# Mutating a nanobody against a DUF4365 protein

The target is a DUF4365 domain-containing protein from Chloroflexota, and the sequence used here may be one domain of it.

Target sequence: MKTRTFRYLQGLREKYGPGIFGKIAQRLLALAFYDADFNVVAERSVQGDDIAVANSVGEKYALEVKTTDKETIPISKGNIDALKERASDGYLPLIAALRIQLLEDWVVANIPLSQLRPGTLPLSRLRAYRMRQLEGSICPAFEAVVNQHFSDVLSGGERYLIRVLDERRGGKP

Starting nanobody (VHH): QVQLVESGGGLVQVGGSLRLSCVVSGSVSSLLKIGWYRQAPGKRREMVADIGSSGNTYYAGSVKGRFTISRDNAKKTSYLQMNNVKPEDTGVYYCRLFYKEYYWGQGTQVTVSS

A model of the two together, with the target as the first chain:
Amino acid sequence: MKTRTFRYLQGLREKYGPGIFGKIAQRLLALAFYDADFNVVAERSVQGDDIAVANSVGEKYALEVKTTDKETIPISKGNIDALKERASDGYLPLIAALRIQLLEDWVVANIPLSQLRPGTLPLSRLRAYRMRQLEGSICPAFEAVVNQHFSDVLSGGERYLIRVLDERRGGKP
Amino acid sequence: QVQLVESGGGLVQVGGSLRLSCVVSGSVSSLLKIGWYRQAPGKRREMVADIGSSGNTYYAGSVKGRFTISRDNAKKTSYLQMNNVKPEDTGVYYCRLFYKEYYWGQGTQVTVSS
């Protein structure tokens, strides 16, 4: 990713702390999918921080989103169960990870669900299952979204992004 | 090498109608998402409407039911039909294309007079 985008993300993380920043990053990633011609699916039964997206050509992805300072990410039983539920609904289950300590892009990976268990997952295992074509669309869109929304996110936080995403889903709370 | 040109702006009376056009030229094989944005004096640029490659549309709440976005992929053109315009619709209207990255037009002025 470009230095300006990285600086913006570090500024957001510094202001809001790691927990809230993770939610902000997830919302910005959802907007990136939206701008890349996906619908952000508004499932009433969806719980937690998952992103579910679909486009008109039948590509359906469910993403567990992680940000980290380390070369590892935590994966919970809840994360795995949510991905399994989405997979049973016809979504391709993905893990998206961003290492915010370095000038890196998102890693978006289709690691087989049978290989996931609760605990610590090395980023090197995600990199073995990268969806390079999807990353090629989403990473540039994510940078554009961050640059377009930075000032409003800085002042309004996650609440601003929730409103933006709700408007794009047709305004149904 | 990708260029967007808006047209159709001008003076319109409250309650009147106006149609904006955005023509895309240059090295694009397909258009993905086309959006219309506006900027009023002293305000930030805001989304008005967008349309995906499949024809799916979204509108800002302030324009829903009054504005209609459309696209003609053969002509590489998007249209914004503005009906029942209000003074708050005054501003510079920009089209935006996502094609590997964002491209913006130069804008067209819309002024709503009472």

The site combines helical target residues (Y34, D35, A141, A144, Q148, D152, R168) with loop residues D37 and R169 and strand residue N39. The nanobody meets it with all three CDRs and part of its framework. Numbering is sequential along each chain, with no antibody scheme.

Every structure and binding outcome here is computed, and none is measured. Each candidate is built from and compared with the incumbent, the best design so far.

## 1. I34M

I34M, in CDR1, is expected to enhance affinity greatly. Neither side chain makes steady contact with the target, but the CDR2 contacts shift. Binder N56 trades its hydrogen bond to target N39 for packing on G171, and binder T57 gains hydrogen bonds to the backbone of target K172. The effect seems indirect, perhaps because the flexible methionine lets the loops settle differently. This candidate becomes the incumbent.

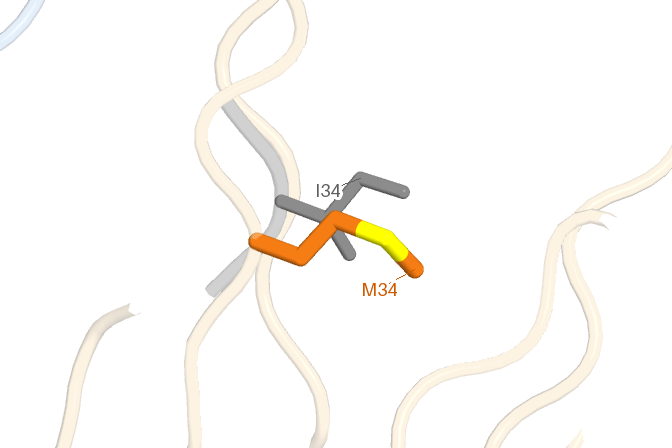
I34M, with no target residue near enough to draw; close-ups show the old side chain in gray, the new in orange and target residues in blue. Each close-up shows one of several predicted models, with close polar atoms joined by dashes; the text goes by what most predictions agree on, which may be fewer bonds.

## 2. T57D+F98N

T57D in CDR2 with F98N in CDR3 is strongly disfavored by the calculation, which finds no reliable pose. In the incumbent, T57 bonds to the backbone of target K172 and F98 rests on target D35, A141 and A144. A small polar amide is probably a poor cover for those alanines, but either mutation could be responsible. Both are dropped.

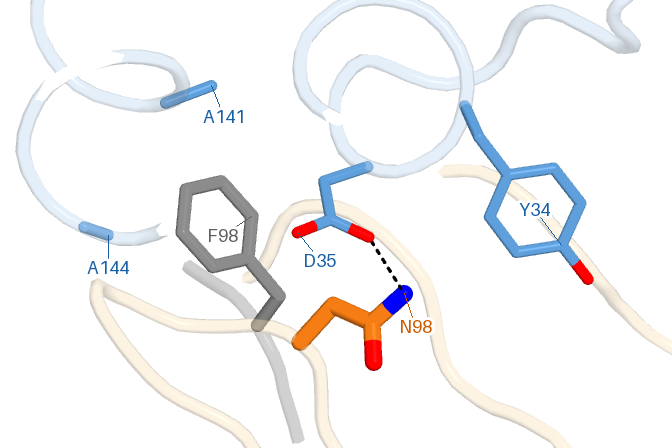
F98N beside target Y34, D35, A141 and A144.

## 3. K33H

K33H, in CDR1, is predicted to be very harmful and leaves the binding mode uncertain. Binder K33 lies against target Y34 and hydrogen bonds to the backbones of Y34 and F38. Histidine is shorter, stiffer and mostly neutral, so it probably cannot reach the same carbonyl oxygens. Lysine stays.

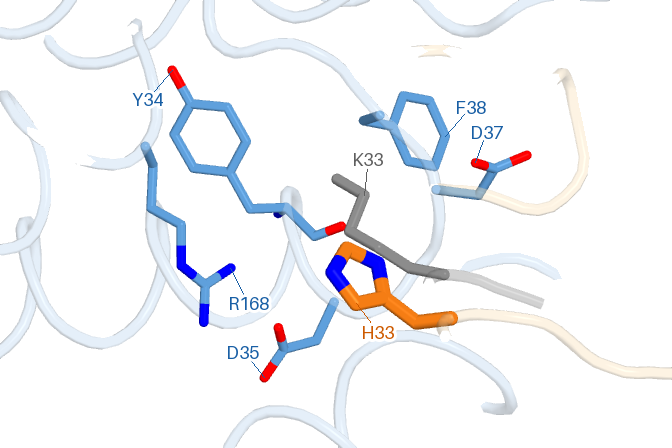
K33H among target Y34, D35, D37 and F38.

## 4. L32F+Y102I

With L32F in CDR1 and Y102I in CDR3, the modelled interface deteriorates sharply, and no convincing complex emerges. Binder L32 only grazes target D37, whereas Y102 hydrogen bonds to target D35 and packs against D35, A144 and Q148. Isoleucine has neither the hydroxyl nor the ring, making it the likelier cause, though the pair cannot show this. Neither mutation is kept.

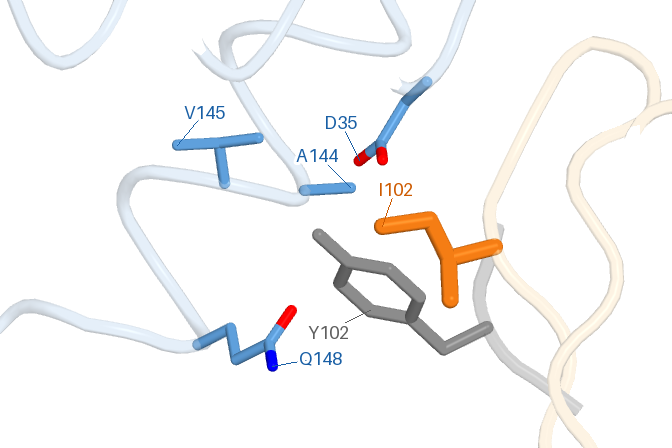
Y102I near target D35, A144, V145 and Q148.

## 5. D50L

D50L, in CDR2, is expected to reduce affinity severely. Binder D50 both packs on target Y34 and hydrogen bonds to it, and with leucine the nanobody cannot be placed with confidence. Leucine is similar in size but accepts no hydrogen bond, which suggests that Y34 needs a polar partner here. Aspartate is retained.

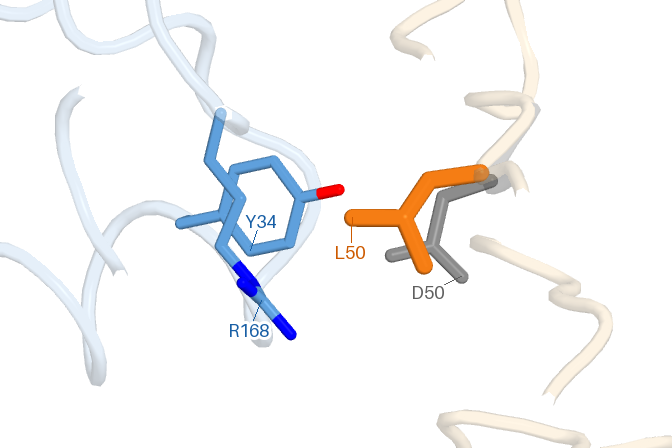
D50L laid onto the incumbent's pose, with target Y34 and R168.

## 6. S53D+F98R

The calculation heavily disfavors S53D in CDR2 combined with F98R in CDR3, and yields no dependable pose. Binder S53 hydrogen bonds to target D37 through both backbone and side chain, so an aspartate would bring like charges together. F98R, meanwhile, puts a charge over the target's alanines. Either could explain the loss, and both are discarded.

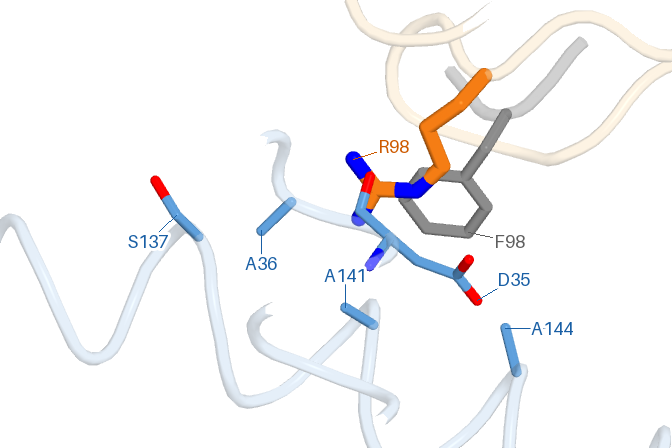
F98R laid onto the incumbent's pose, near target D35, A36, A141 and A144.

## 7. Y58F

Y58F, in CDR2, is predicted to do great harm, with no trustworthy docking left. Binder Y58 packs on target Y34, R168 and G171 and hydrogen bonds to N39. Phenylalanine removes only the hydroxyl, so that group and its bond to N39 appear to help hold the ring in place. The incumbent stands.

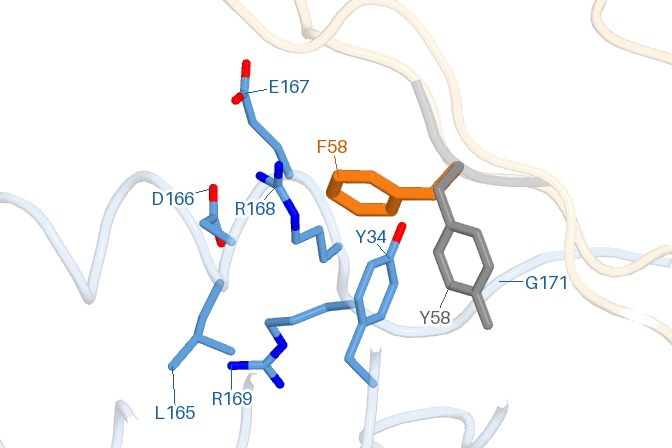
Y58F laid onto the incumbent's pose, with target residues including Y34, R168, R169 and G171.

## 8. Y58W+Y102H

Y58W+Y102H, in CDR2 and CDR3, is expected to cost a great deal of affinity, although a pose survives. W58 packs on target Y34, N39 and R168, and hydrogen bonds to the R168 backbone instead of N39. H102 keeps the bond to target D35 and the contact with A144, but no longer packs on D35 or Q148.

Binder N56 also leaves target G171, and F98 leaves A144. These polar aromatics seem to replace tyrosine only partly, though their separate costs are unknown. Both tyrosines stay.

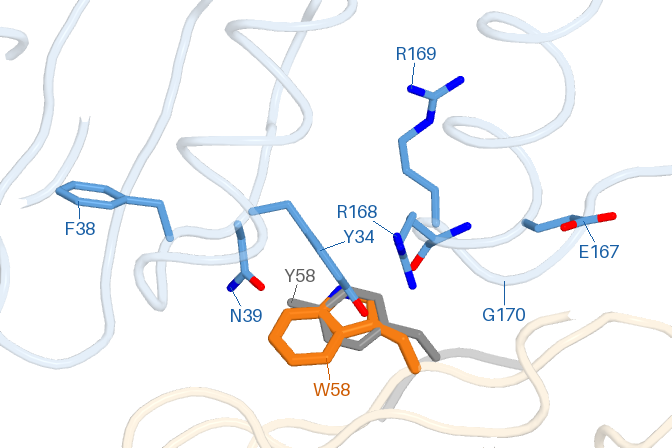
Y58W among target residues including Y34, F38, N39 and R168.

## 9. L32I+N56E

The modelled interface improves with L32I in CDR1 and N56E in CDR2. Binder I32 brushes target D37 just as leucine does, and E56 has only slight contact with target G171, where asparagine packs. The gains lie elsewhere in CDR1: L31 now packs on target V57, and K33 on D37.

The branched isoleucine may reposition its neighbors, and glutamate may suit the nearby target K172, though no salt bridge appears. Neither can be credited alone. Both carry forward with I34M as the new incumbent.

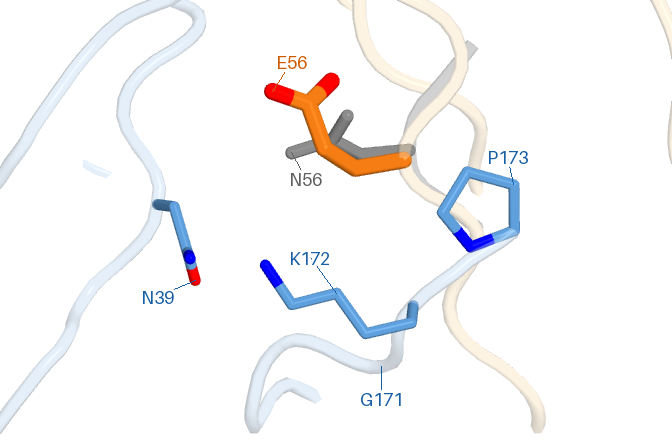
N56E near target N39, G171, K172 and P173.

## 10. K33S

A steep fall in affinity is predicted for K33S, in CDR1, and the pose becomes unreliable. Serine can donate a hydrogen bond, but it is probably too short to reach the backbones of target Y34 and F38 or to pack on Y34 and D37. As with histidine, the result points to lysine's length and charge. K33 remains.

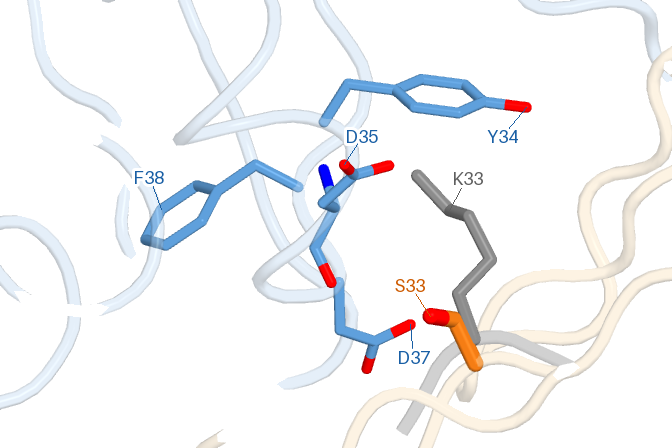
K33S laid onto the incumbent's pose, with target Y34, D35, D37 and F38.

## 11. S53T+G55I

S53T+G55I, both in CDR2, is strongly disfavored by the calculation. T53 keeps serine's hydrogen bonds to target D37 and adds packing there, but loses the bond to S56. I55 gives up glycine's faint contact with target P173.

Binder I32 gains packing on D37, while L31 leaves target V57, K33 leaves D37 and F98 leaves A144. Added bulk in this loop may shift the whole nanobody, but the responsible mutation is unresolved. Neither is adopted.

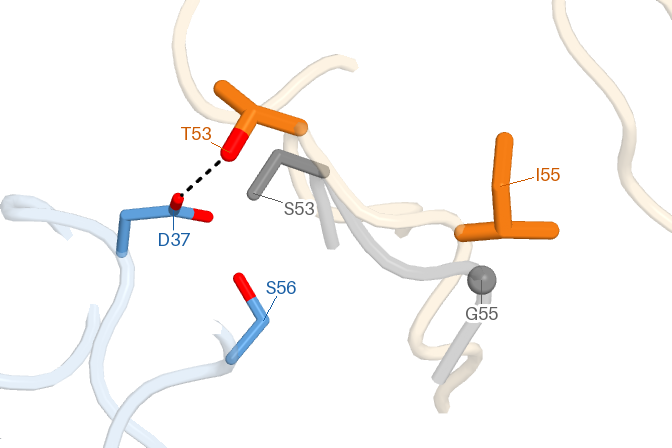
S53T+G55I with target D37 and S56.

## 12. F98R

On its own, F98R in CDR3 is predicted to be highly harmful and gives no credible pose. The incumbent's F98 covers target D35, P140, A141 and A144. This largely nonpolar patch probably suits a ring better than a charged group, despite the acidic D35. F98R could therefore account for candidate 6, leaving the effect of S53D unknown. Phenylalanine stays.

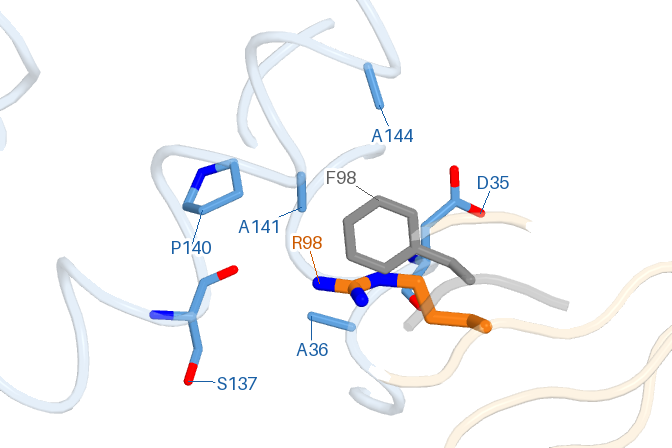
F98R laid onto the incumbent's pose, near target D35, P140, A141 and A144.

## 13. I32F

I32F, in CDR1, is expected to reduce affinity. Both side chains merely skim target D37, but binder K33 loses its packing on D37, S54 on target S56, and Y58 on target R169. The larger ring may disturb the surrounding loops. A pose persists, hinting that Y102I contributed to the larger loss in candidate 4, although the backgrounds differ. Isoleucine is kept.

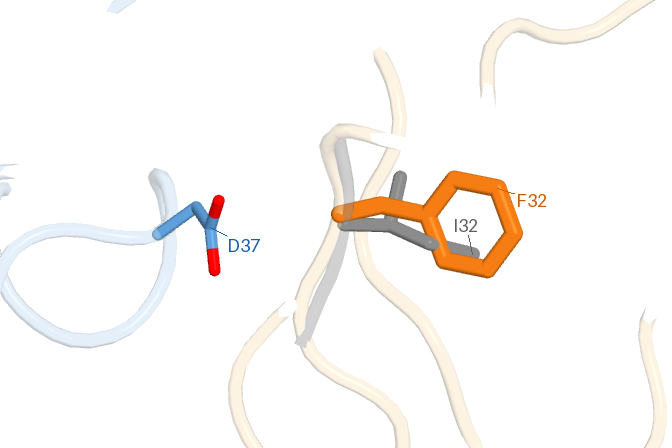
I32F beside target D37.

## 14. L31I+Y59I

Under L31I in CDR1 and Y59I in CDR2, the modelled interface deteriorates badly. Binder I31 keeps the packing on target V57 and adds D37, while I59 loses tyrosine's marginal contact with target E167.

Binder Y58 now packs on E167 but loses target Y34 and its hydrogen bond to N39, and framework Y37 loses its bond to target R168. Y59I may displace the adjacent Y58, though it is not isolated. Both mutations are set aside.

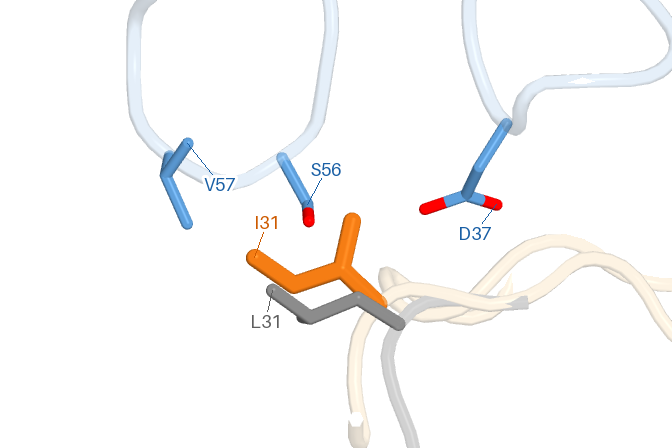
L31I with target D37, S56 and V57.

## 15. L31H

L31H, in CDR1, is predicted to be harmless but no help. Leucine's packing on target V57 gives way to glancing contacts with D37, S56 and V57. That packing therefore seems dispensable. The incumbent keeps leucine.

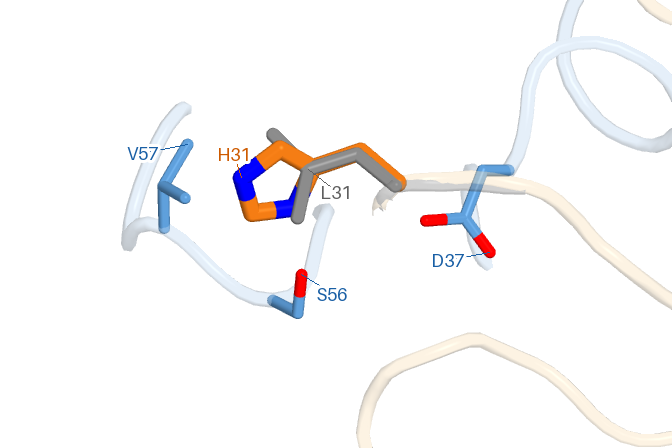
L31H with target D37, S56 and V57.

## 16. F98L

F98L, in CDR3, is strongly disfavored, and the calculation settles on no clear pose. Leucine is nonpolar, yet it does not substitute for the ring over target D35, P140, A141 and A144. Together with the arginine and asparagine candidates, this suggests that a broad, flat shape matters as well as hydrophobicity. F98 is retained.

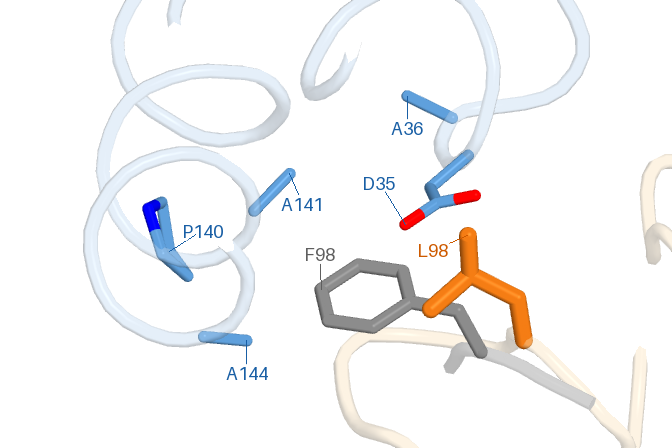
F98L laid onto the incumbent's pose, near target D35, P140, A141 and A144.

## The resulting design

The best design is candidate 9, carrying L32I+I34M+N56E. Its interface is confidently modelled, and it is predicted to bind far better than the starting nanobody.

Final sequence: QVQLVESGGGLVQVGGSLRLSCVVSGSVSSLIKMGWYRQAPGKRREMVADIGSSGETYYAGSVKGRFTISRDNAKKTSYLQMNNVKPEDTGVYYCRLFYKEYYWGQGTQVTVSS

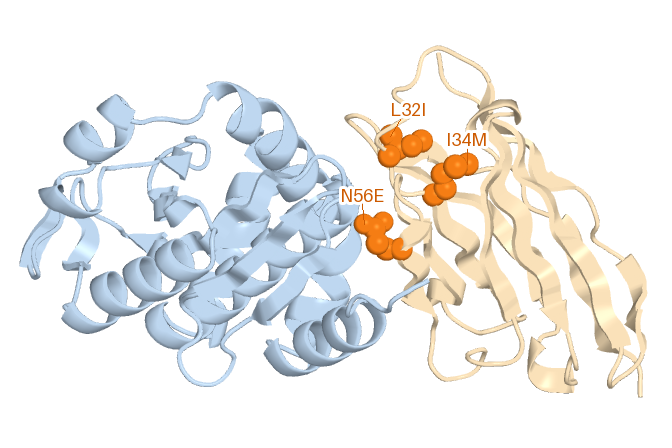
The final complex, with the target in pale blue, the binder in pale orange and the side chains that differ from the start as orange spheres.

## What the target wants

Around target Y34, the predictions favor a long, positive K33 that reaches the backbone, a hydrogen-bond acceptor at D50, and Y58 with its hydroxyl available to target N39. Over target P140, A141 and A144, they favor the aromatic F98. Single mutations support each of these choices.

Evidence from paired mutations is less direct, but favors Y102 against target D35, small S53 at target D37, and leaving G55 and Y59 alone. The final model also has salt bridges from binder R96 to target D35 and from R44 to D152, while binder Y37 and M47 meet target R168. None of these binder positions is tested.

The predicted gains come from positions with little direct contact: M34, and I32 together with E56. Position 31 tolerates histidine. The calculations argue against a bulky ring at 32, shortening K33, removing the polar groups of D50 or Y58, and replacing F98 with a charged or smaller side chain.